Researcher: A tyrosine on a helix of FlhC, a flagellar transcriptional regulator from Cupriavidus, meets two aromatic side chains of our 78-residue minibinder.

Target sequence: MKTTAQTAPARSALQDASDTQLAIELIGLGARPQVVEAEVTLSRSRVYRLYRELTGGSPPKGMLPFSADWFVTWRPNAHASYLLSVHEYMQQRAGLPGIRAVLNSYRVYAEHMKANNEECLISFTRFWTLVRFCEGGLLQLSTCPCCGGRFVTHAHEPLASFICTLCQPPSRVRRSVRRETPHATANAPAAVLGNRPPVAMPGFGMVPAL

Starting binder: MSASEAAERFLKRLIKETKDKKDKKKLKKMLKKVKKIKDASPLTIYFFLNFSNYELAEVGASSDDLREMWEIADMVFE

Backbone model:
């Protein structure tokens, strides 16, 4: 019998199977290798092999996108704010931990975009990064005093004058002209409907069985 | 009245009030989508109606319109 060199303890077969399944799910959603490597303990060569098996090619090269500012621009802001609202539901009402909340939130978003015949504006990798920006205190959800919606903002931005991108879209977007009607309570203070609570819903079966 | 029925009535009203033909066409597409999901699960309806406000902003919906649609989405849980 040959003498074997000392090696790190082998991982359990159950841990390897769990990590492999998670890697397959991440790759299936388009995750970059850096995201997969952050979430599982598989070797880099194993991750790249899974990429080839699942996608038929090599993973995209280059650095991960790192700009938090992109998520506060018009369309990315709208989609990011939606994704974080779904993520909040997955964590708080569905009780999903960590990466499972991220995965299931993105599946809801991707399914919605597909049903609308639109491509996902936010990639899985960008959404994963968005969640990390929020956990790191760079970004947060803030309530718009005009419409009551919750939107991604920089965490230390003054909130006294915040108005969301939906209430103040770029001038190219604002097109409709509708009749304004006089109102009977012009001196009433602005509504204090600035804080819409997180969704507190029972799990009905819309939540993926994962 | 269900959230789906309230959303249909809301969109029909916006369609009537909208003068721009391009925006009116977008609103009619939204109404068609709301009708397609009216028998879906409560969570599917809720997330769909919530996302609709991002499309409403593209056709120039006012802050009051956006608030009304988000309140309609919340009816799913009443």
């Amino acid at each position: 019998m040959k003498t074997t060199a000392q090696t790190a303890p082998a991982r359990s077969a159950l841990q390897d199977a769990s990590d492999t399944q998670l890697a397959i799910e991440l790759i299936g959603l388009g995750a970059r290798p850096q995201v997969v490597e952050a979430e599982v303990t598989l070797s880099r060569s194993r991750v790249y092999r899974l990429y080839r098996e699942l996608t038929g090619g090599s993973p995209p090269k280059g650095m991960l996108p790192f700009s938090a500012d992109w998520f506060v621009t018009w369309r990315p802001n709208a989609h990011a704010s939606y994704l974080l609202s779904v993520h909040e539901y997955m964590q708080q009402r569905a009780g999903l931990p960590g990466i499972r909340a991220v995965l299931n939130s993105y599946r809801v978003y991707a399914e919605h975009m597909k049903a609308n015949n639109e491509e996902c504006l936010i990639s899985f990798t960008r959404f994963w990064t968005l969640v990390r920006f929020c956990e790191g205190g760079l970004l947060q959800l803030s309530t718009c005093p005009c419409c009551g919606g919750r939107f991604v903002t920089h965490a230390h931005e003054p909130l006294a004058s915040f108005i969301c991108t939906l209430c103040q879209p770029p001038s190219r977007v604002r097109r409709s002209v509708r009749r304004e009607t006089p109102h009977a309570t012009a001196n009433a203070p602005a509504a204090v409907l600035g804080n819409r609570p997180p969704v507190a819903m029972p799990g009905f079966g819309m939540v993926p069985a994962l | 009245m269900s959230a789906s029925e309230a959303a249909e009535r809301f969109l029909k009203r916006l369609i009537k009030e909208t003068k721009d033909k391009k925006d009116k066409k977008k609103l009619k597409k939204m109404l068609k989508k709301v009708k397609k999901i009216k028998d879906a699960s409560p969570l599917t309806i809720y997330f769909f109606l919530n996302f609709s406000n991002y499309e409403l902003a593209e056709v120039g919906a006012s802050s009051d319109d956006l608030r009304e649609m988000w309140e309609i989405a919340d009816m799913v849980f009443e």

Modeller: That is the target's Y82. Binder helix 3 lies against it and its helical neighbours, while helix 4 meets the loops carrying the target's C146, C147 and L166. All structures and binding effects here are computed, not measured.

Researcher: The first mutant is N50→Q/Y54→I. N50 has no steady contact, and Y54 rests on the target's A78, Y82 and L166. What is the predicted consequence for binding?

Modeller: Improvement. Q50 now lies against Y82, I54 keeps A78, and the binder shifts so that its F51 reaches the target's H79. A smaller residue at 54 may let the helix settle, though either substitution could be responsible. This becomes the current lead.

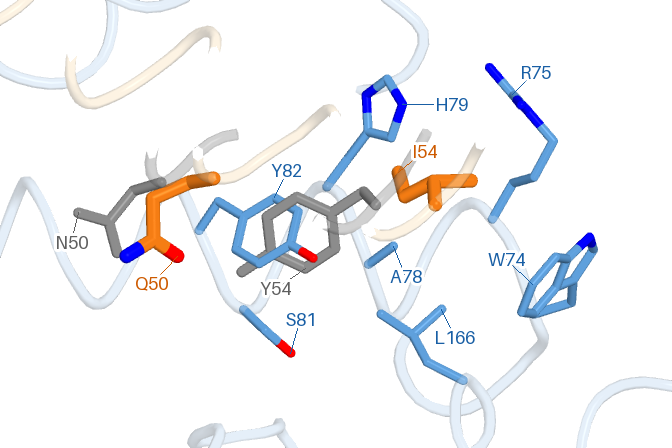
N50→Q/Y54→I near the target's A78, H79, Y82 and L166, with old side chains gray, new ones orange and target residues blue. Throughout, dashed lines are the polar contacts of just the one model drawn; some don't hold up in repeat predictions, and the text doesn't count them.

Researcher: Does Q50→N/D64→S raise, lower or preserve predicted binding? Q50 touches Y82, and D64 has no regular partner.

Modeller: It preserves it, so the lead stays. N50 still meets Y82 and hydrogen-bonds to it and the target's R196, while S64 stays clear. Either amide seems acceptable at 50.

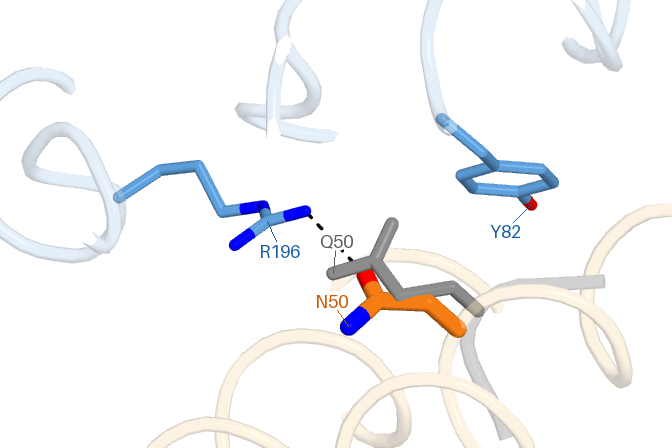
Q50→N with the target's Y82 and R196.

Researcher: F47 sits against the target's Y82, V86 and V108. Does F47→S do anything to modelled binding?

Modeller: Not really, and it isn't kept. The pose adjusts and serine hydrogen-bonds to Y82, perhaps offsetting the lost hydrophobic contact.

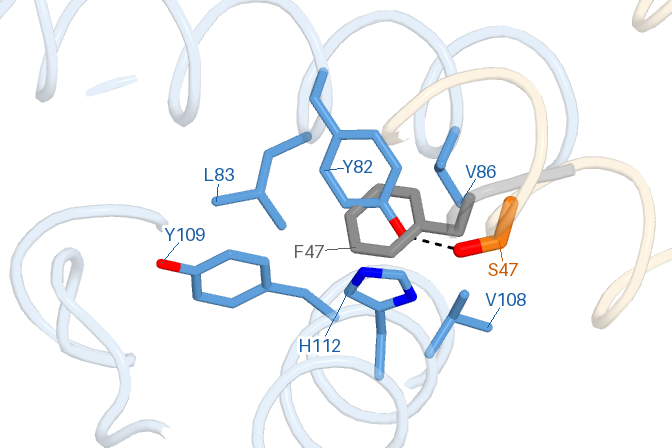
F47→S among the target's Y82, V86, V108 and H112.

Researcher: In helix 4, L66 touches the target's C147, L166 and C167. Is L66→H likely to harm binding?

Modeller: No, it is predicted to help, and this mutant takes the lead. Histidine stays against L166 and C167 and hydrogen-bonds to the L166 backbone, while the binder's Y46 gains the target's V86. A ring that both packs and offers a polar nitrogen probably suits a loop with available backbone groups.

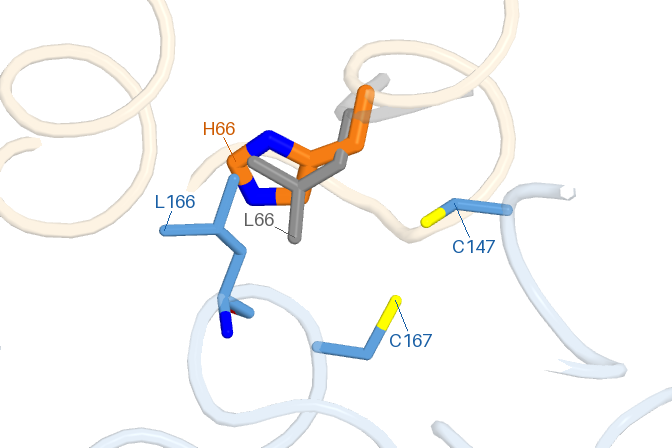
L66→H beside the target's C147, L166 and C167.

Researcher: T44 has no lasting contact, while F47 now spans the target's Y82, L83, V86, V108, Y109 and H112. What is the forecast for T44→Y/F47→S?

Modeller: Decline, so we keep the lead. Y44 only grazes the target's A115, and S47 retains just Y82. Serine was tolerated earlier, which casts suspicion on the tyrosine, but the background has also changed.

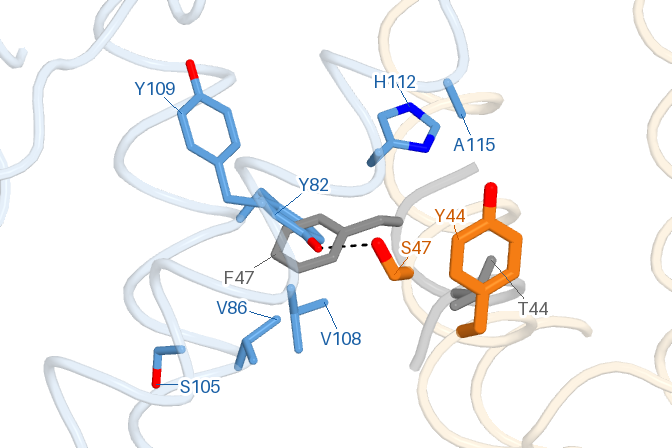
T44→Y/F47→S with the target's Y82, V86, H112 and A115.

Researcher: N53, in helix 3, touches L166. Which way does N53→Y move predicted binding?

Modeller: Sharply down, and it is dropped. Tyrosine reaches the target's A78, F151 and L166 and bonds to the A78 backbone, but the binder moves and F47 loses L83 and Y109. The bulky ring may gain its contacts at the expense of the overall fit.

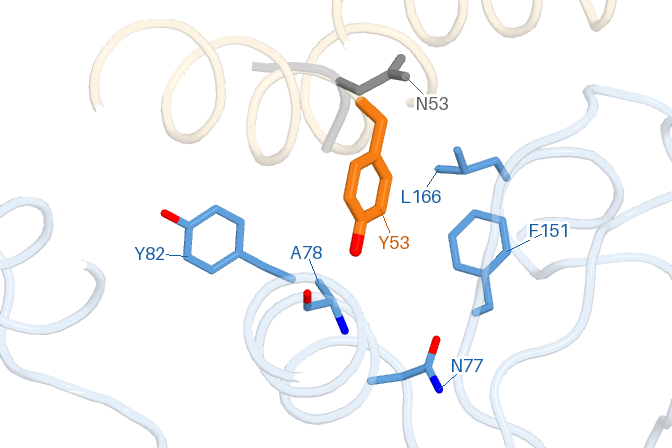
N53→Y among the target's A78, F151 and L166.

Researcher: K29 has no steady partner, and L43 contacts the target's V86, Y89 and V108. Does K29→R/L43→A have any computed effect?

Modeller: Hardly any, so the lead stands. R29 stays off the target and A43 keeps only Y89. In the shifted pose F47 also reaches Y89, possibly covering for the leucine.

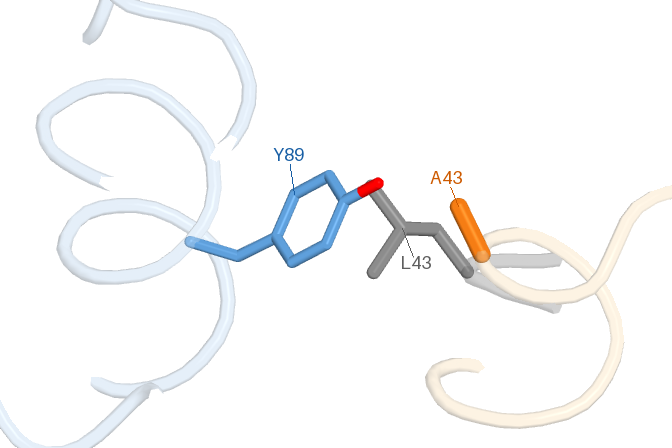
L43→A by the target's Y89, with the old binder overlaid on the new pose.

Researcher: Q50 lies on Y82 with a backbone hydrogen bond, and W70 in helix 4 touches the target's G149. Should Q50→I/W70→F be harmful?

Modeller: No, it is predicted to be neutral, and isn't adopted. I50 keeps the Y82 contact without the bond, and F70 meets the target's Y82, C147, G149, F151 and L166. Either aromatic ring apparently serves at 70.

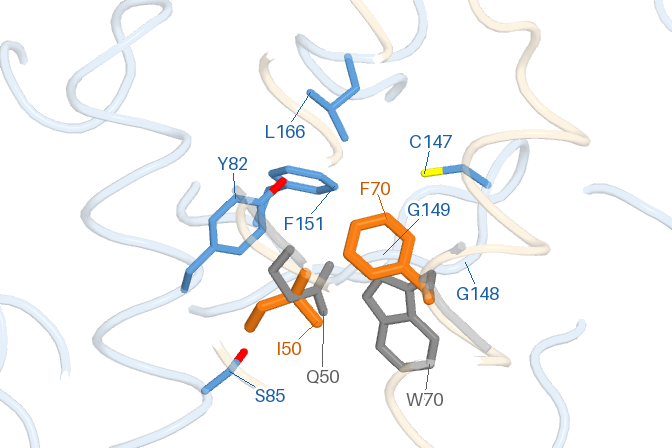
Q50→I/W70→F with the target's Y82, C147, G149, F151 and L166.

Researcher: K33, in helix 2, only brushes the target's N116, and F47 still covers its patch from Y82 to H112. A verdict on the prediction on K33→Y/F47→S?

Modeller: Improvement, and both substitutions enter the current lead. Y33 merely skims A115, while S47 hydrogen-bonds to Y82 and touches H112. The binder's Y46 gains a hydrogen bond to the target's S85, F51 gains M113, and R67 bonds to the P145 backbone. These neighbours may explain the gain, but serine alone was neutral on an earlier lead, and I can't credit either substitution separately.

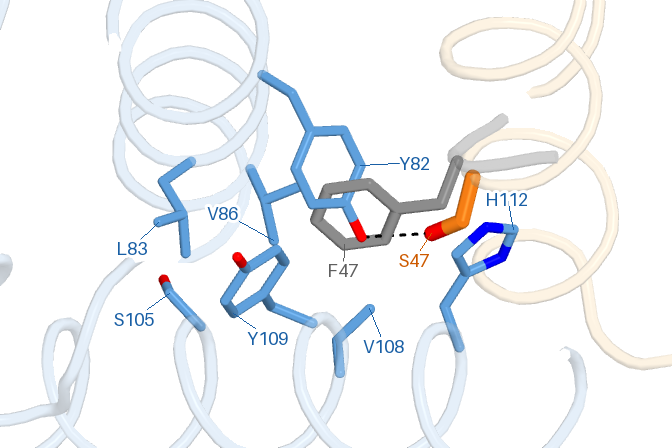
F47→S with the target's Y82, V86, Y109 and H112.

Researcher: L43 now contacts Y89 and V108. F77, ending helix 4, rests on Y89 and has a backbone bond to the target's R93. Does L43→G/F77→M raise, lower or preserve modelled binding?

Modeller: It lowers it, so neither is kept. M77 holds both partners, but G43 offers only a backbone bond to Y89, and Y46 loses S85. Glycine removes hydrophobic surface and can loosen a helix, making it the likelier cause, though it isn't isolated.

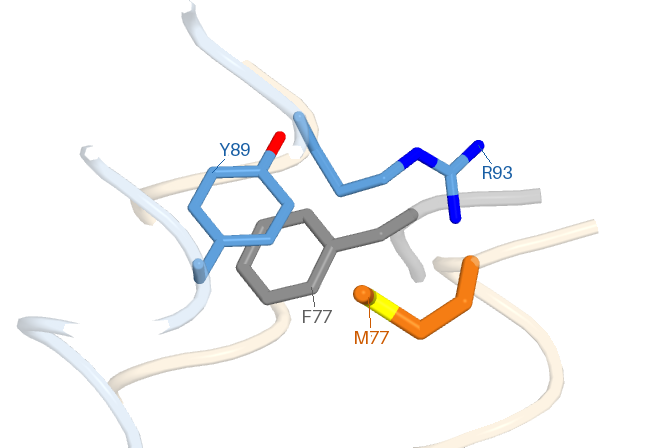
F77→M beside the target's Y89 and R93.

Researcher: T44 still lacks a steady contact. Does T44→Y alone do anything in the prediction?

Modeller: Yes, it weakens binding and is set aside. The ring lands on the target's E111 and H112, the pose changes, and the L43 contact with V108 and Y46 bond to S85 disappear. Both mutants with this tyrosine decline, suggesting that its bulk disturbs helix 3.

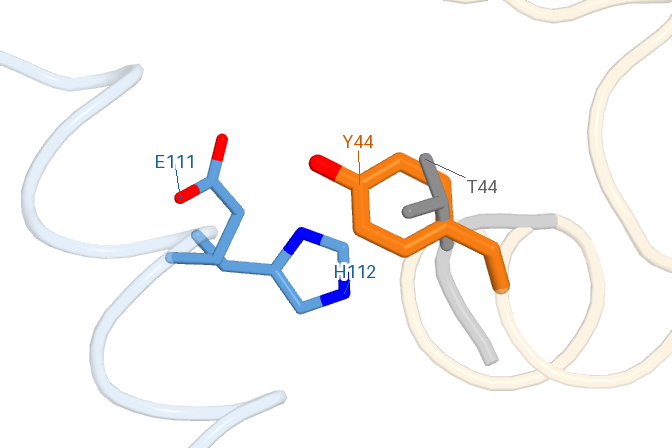
T44→Y against the target's E111 and H112.

Researcher: E58 forms a salt bridge with the target's R75. Is E58→S likely to hurt?

Modeller: No, the prediction is neutral, and the lead is unchanged. Serine gives up the bridge and just skims the target's V173 and R174. That charge pair seems dispensable when nothing else is altered.

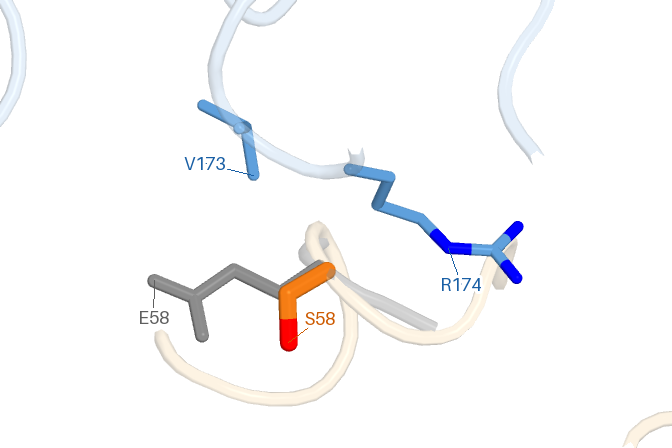
E58→S near the target's V173 and R174, with the old binder overlaid on the new pose.

Researcher: What about F77→L, at the residue that meets Y89 and R93? Give the predicted consequence.

Modeller: None, so phenylalanine stays. Leucine touches both residues and keeps the backbone bond, although the pose shifts and Y46 trades its S85 bond for contact with Y89. Position 77 apparently needs no aromatic ring.

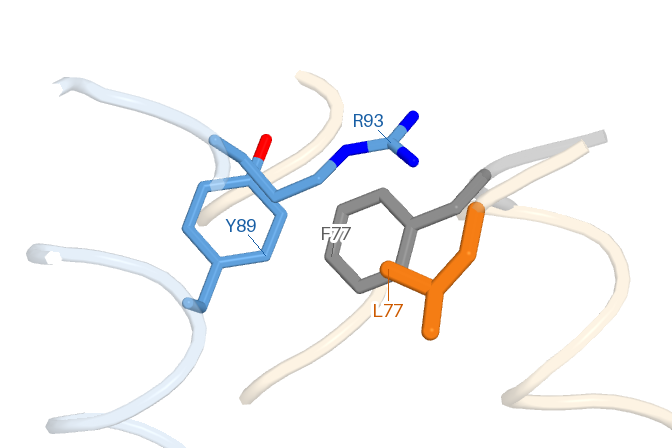
F77→L by the target's Y89 and R93, with the old binder overlaid on the new pose.

Researcher: L43 bridges Y89 and V108. Is L43→A by itself expected to raise, lower or preserve binding?

Modeller: To lower it greatly, so leucine remains. Alanine reaches only Y89, the binder shifts, and the bonds from Y46 to S85 and R67 to P145 are lost. Alanine was tolerated alongside R29 with F47 present, so leucine may matter more once that nearby ring is gone.

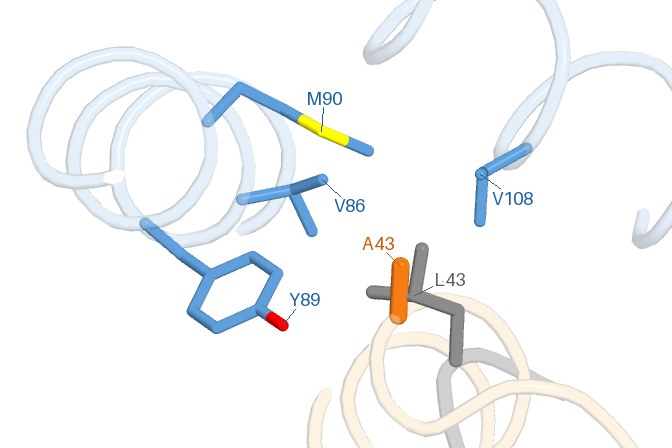
L43→A among the target's V86, Y89, M90 and V108.

Researcher: P42 has no stable contact, and N53 now scarcely meets L166. Does P42→E/N53→H change predicted binding at all?

Modeller: Not appreciably, and it isn't carried forward. E42 hydrogen-bonds to Y89 and forms a salt bridge with R93, while H53 lies on Y82. But L43 loses V108, and Y46 and S47 lose their hydrogen bonds, so gains and losses may cancel.

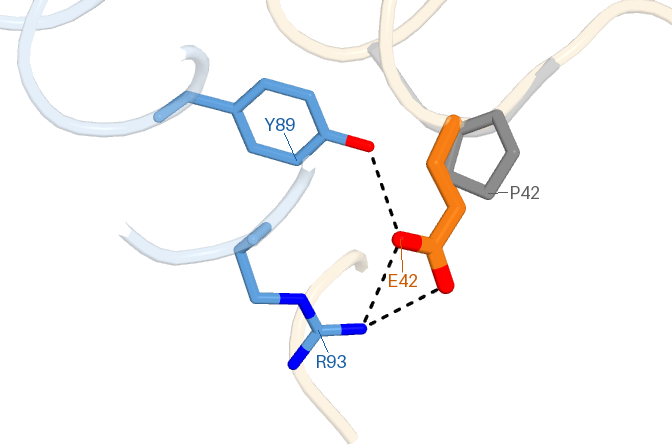
P42→E with the target's Y89 and R93, the old binder overlaid on the new pose.

Researcher: M30, in helix 2, makes no steady target contact, and E58 pairs with R75. Is M30→L/E58→S likely to be harmful?

Modeller: Yes, it is predicted to be severely so, and is discarded. L30 stays off the target, S58 grazes V173, Y46 loses its S85 bond and S47 leaves H112. Since S58 alone was neutral, L30 or the combination is implicated, perhaps through the binder's internal packing. The contacts don't explain so large a drop.

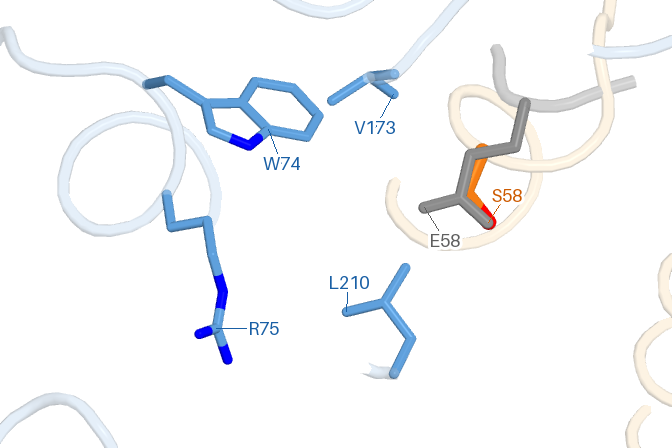
E58→S near the target's R75 and V173.

Researcher: Which design is best overall?

Modeller: The one carrying K33→Y/F47→S/N50→Q/Y54→I/L66→H. It is predicted to bind far better than the start, with a confidently modelled interface.

Final binder: MSASEAAERFLKRLIKETKDKKDKKKLKKMLKYVKKIKDASPLTIYSFLQFSNIELAEVGASSDDHREMWEIADMVFE

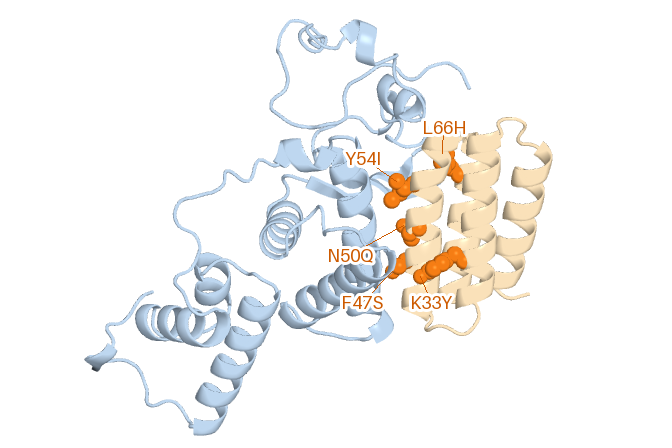
The whole final complex, with the target pale blue, the binder pale orange and side chains that differ from the start as orange spheres.

Researcher: So what does this target want from a binder?

Modeller: The predictions favor a helix fitted along the target's Y82 face. Binder L43 supplies hydrophobic bulk against Y89 and V108, Y46 bonds to S85, and F51 lies among H79, Y82, Y109, H112 and M113, though 46 and 51 are never varied. Around Y82, the favored combination is serine at 47, an amide or isoleucine at 50, and isoleucine at 54 against A78, with Y33 accompanying them.

On helix 4, they favor histidine at 66 against L166, supported by the unvaried R67 bonding to the P145 and C146 backbone, an aromatic ring at 70 and a sizeable hydrophobic residue at 77. Salt bridges from 42 or 58 show no clear benefit. The predictions argue against tyrosine at 44 or 53, shrinking 43 when 47 is small, and pairing L30 with S58.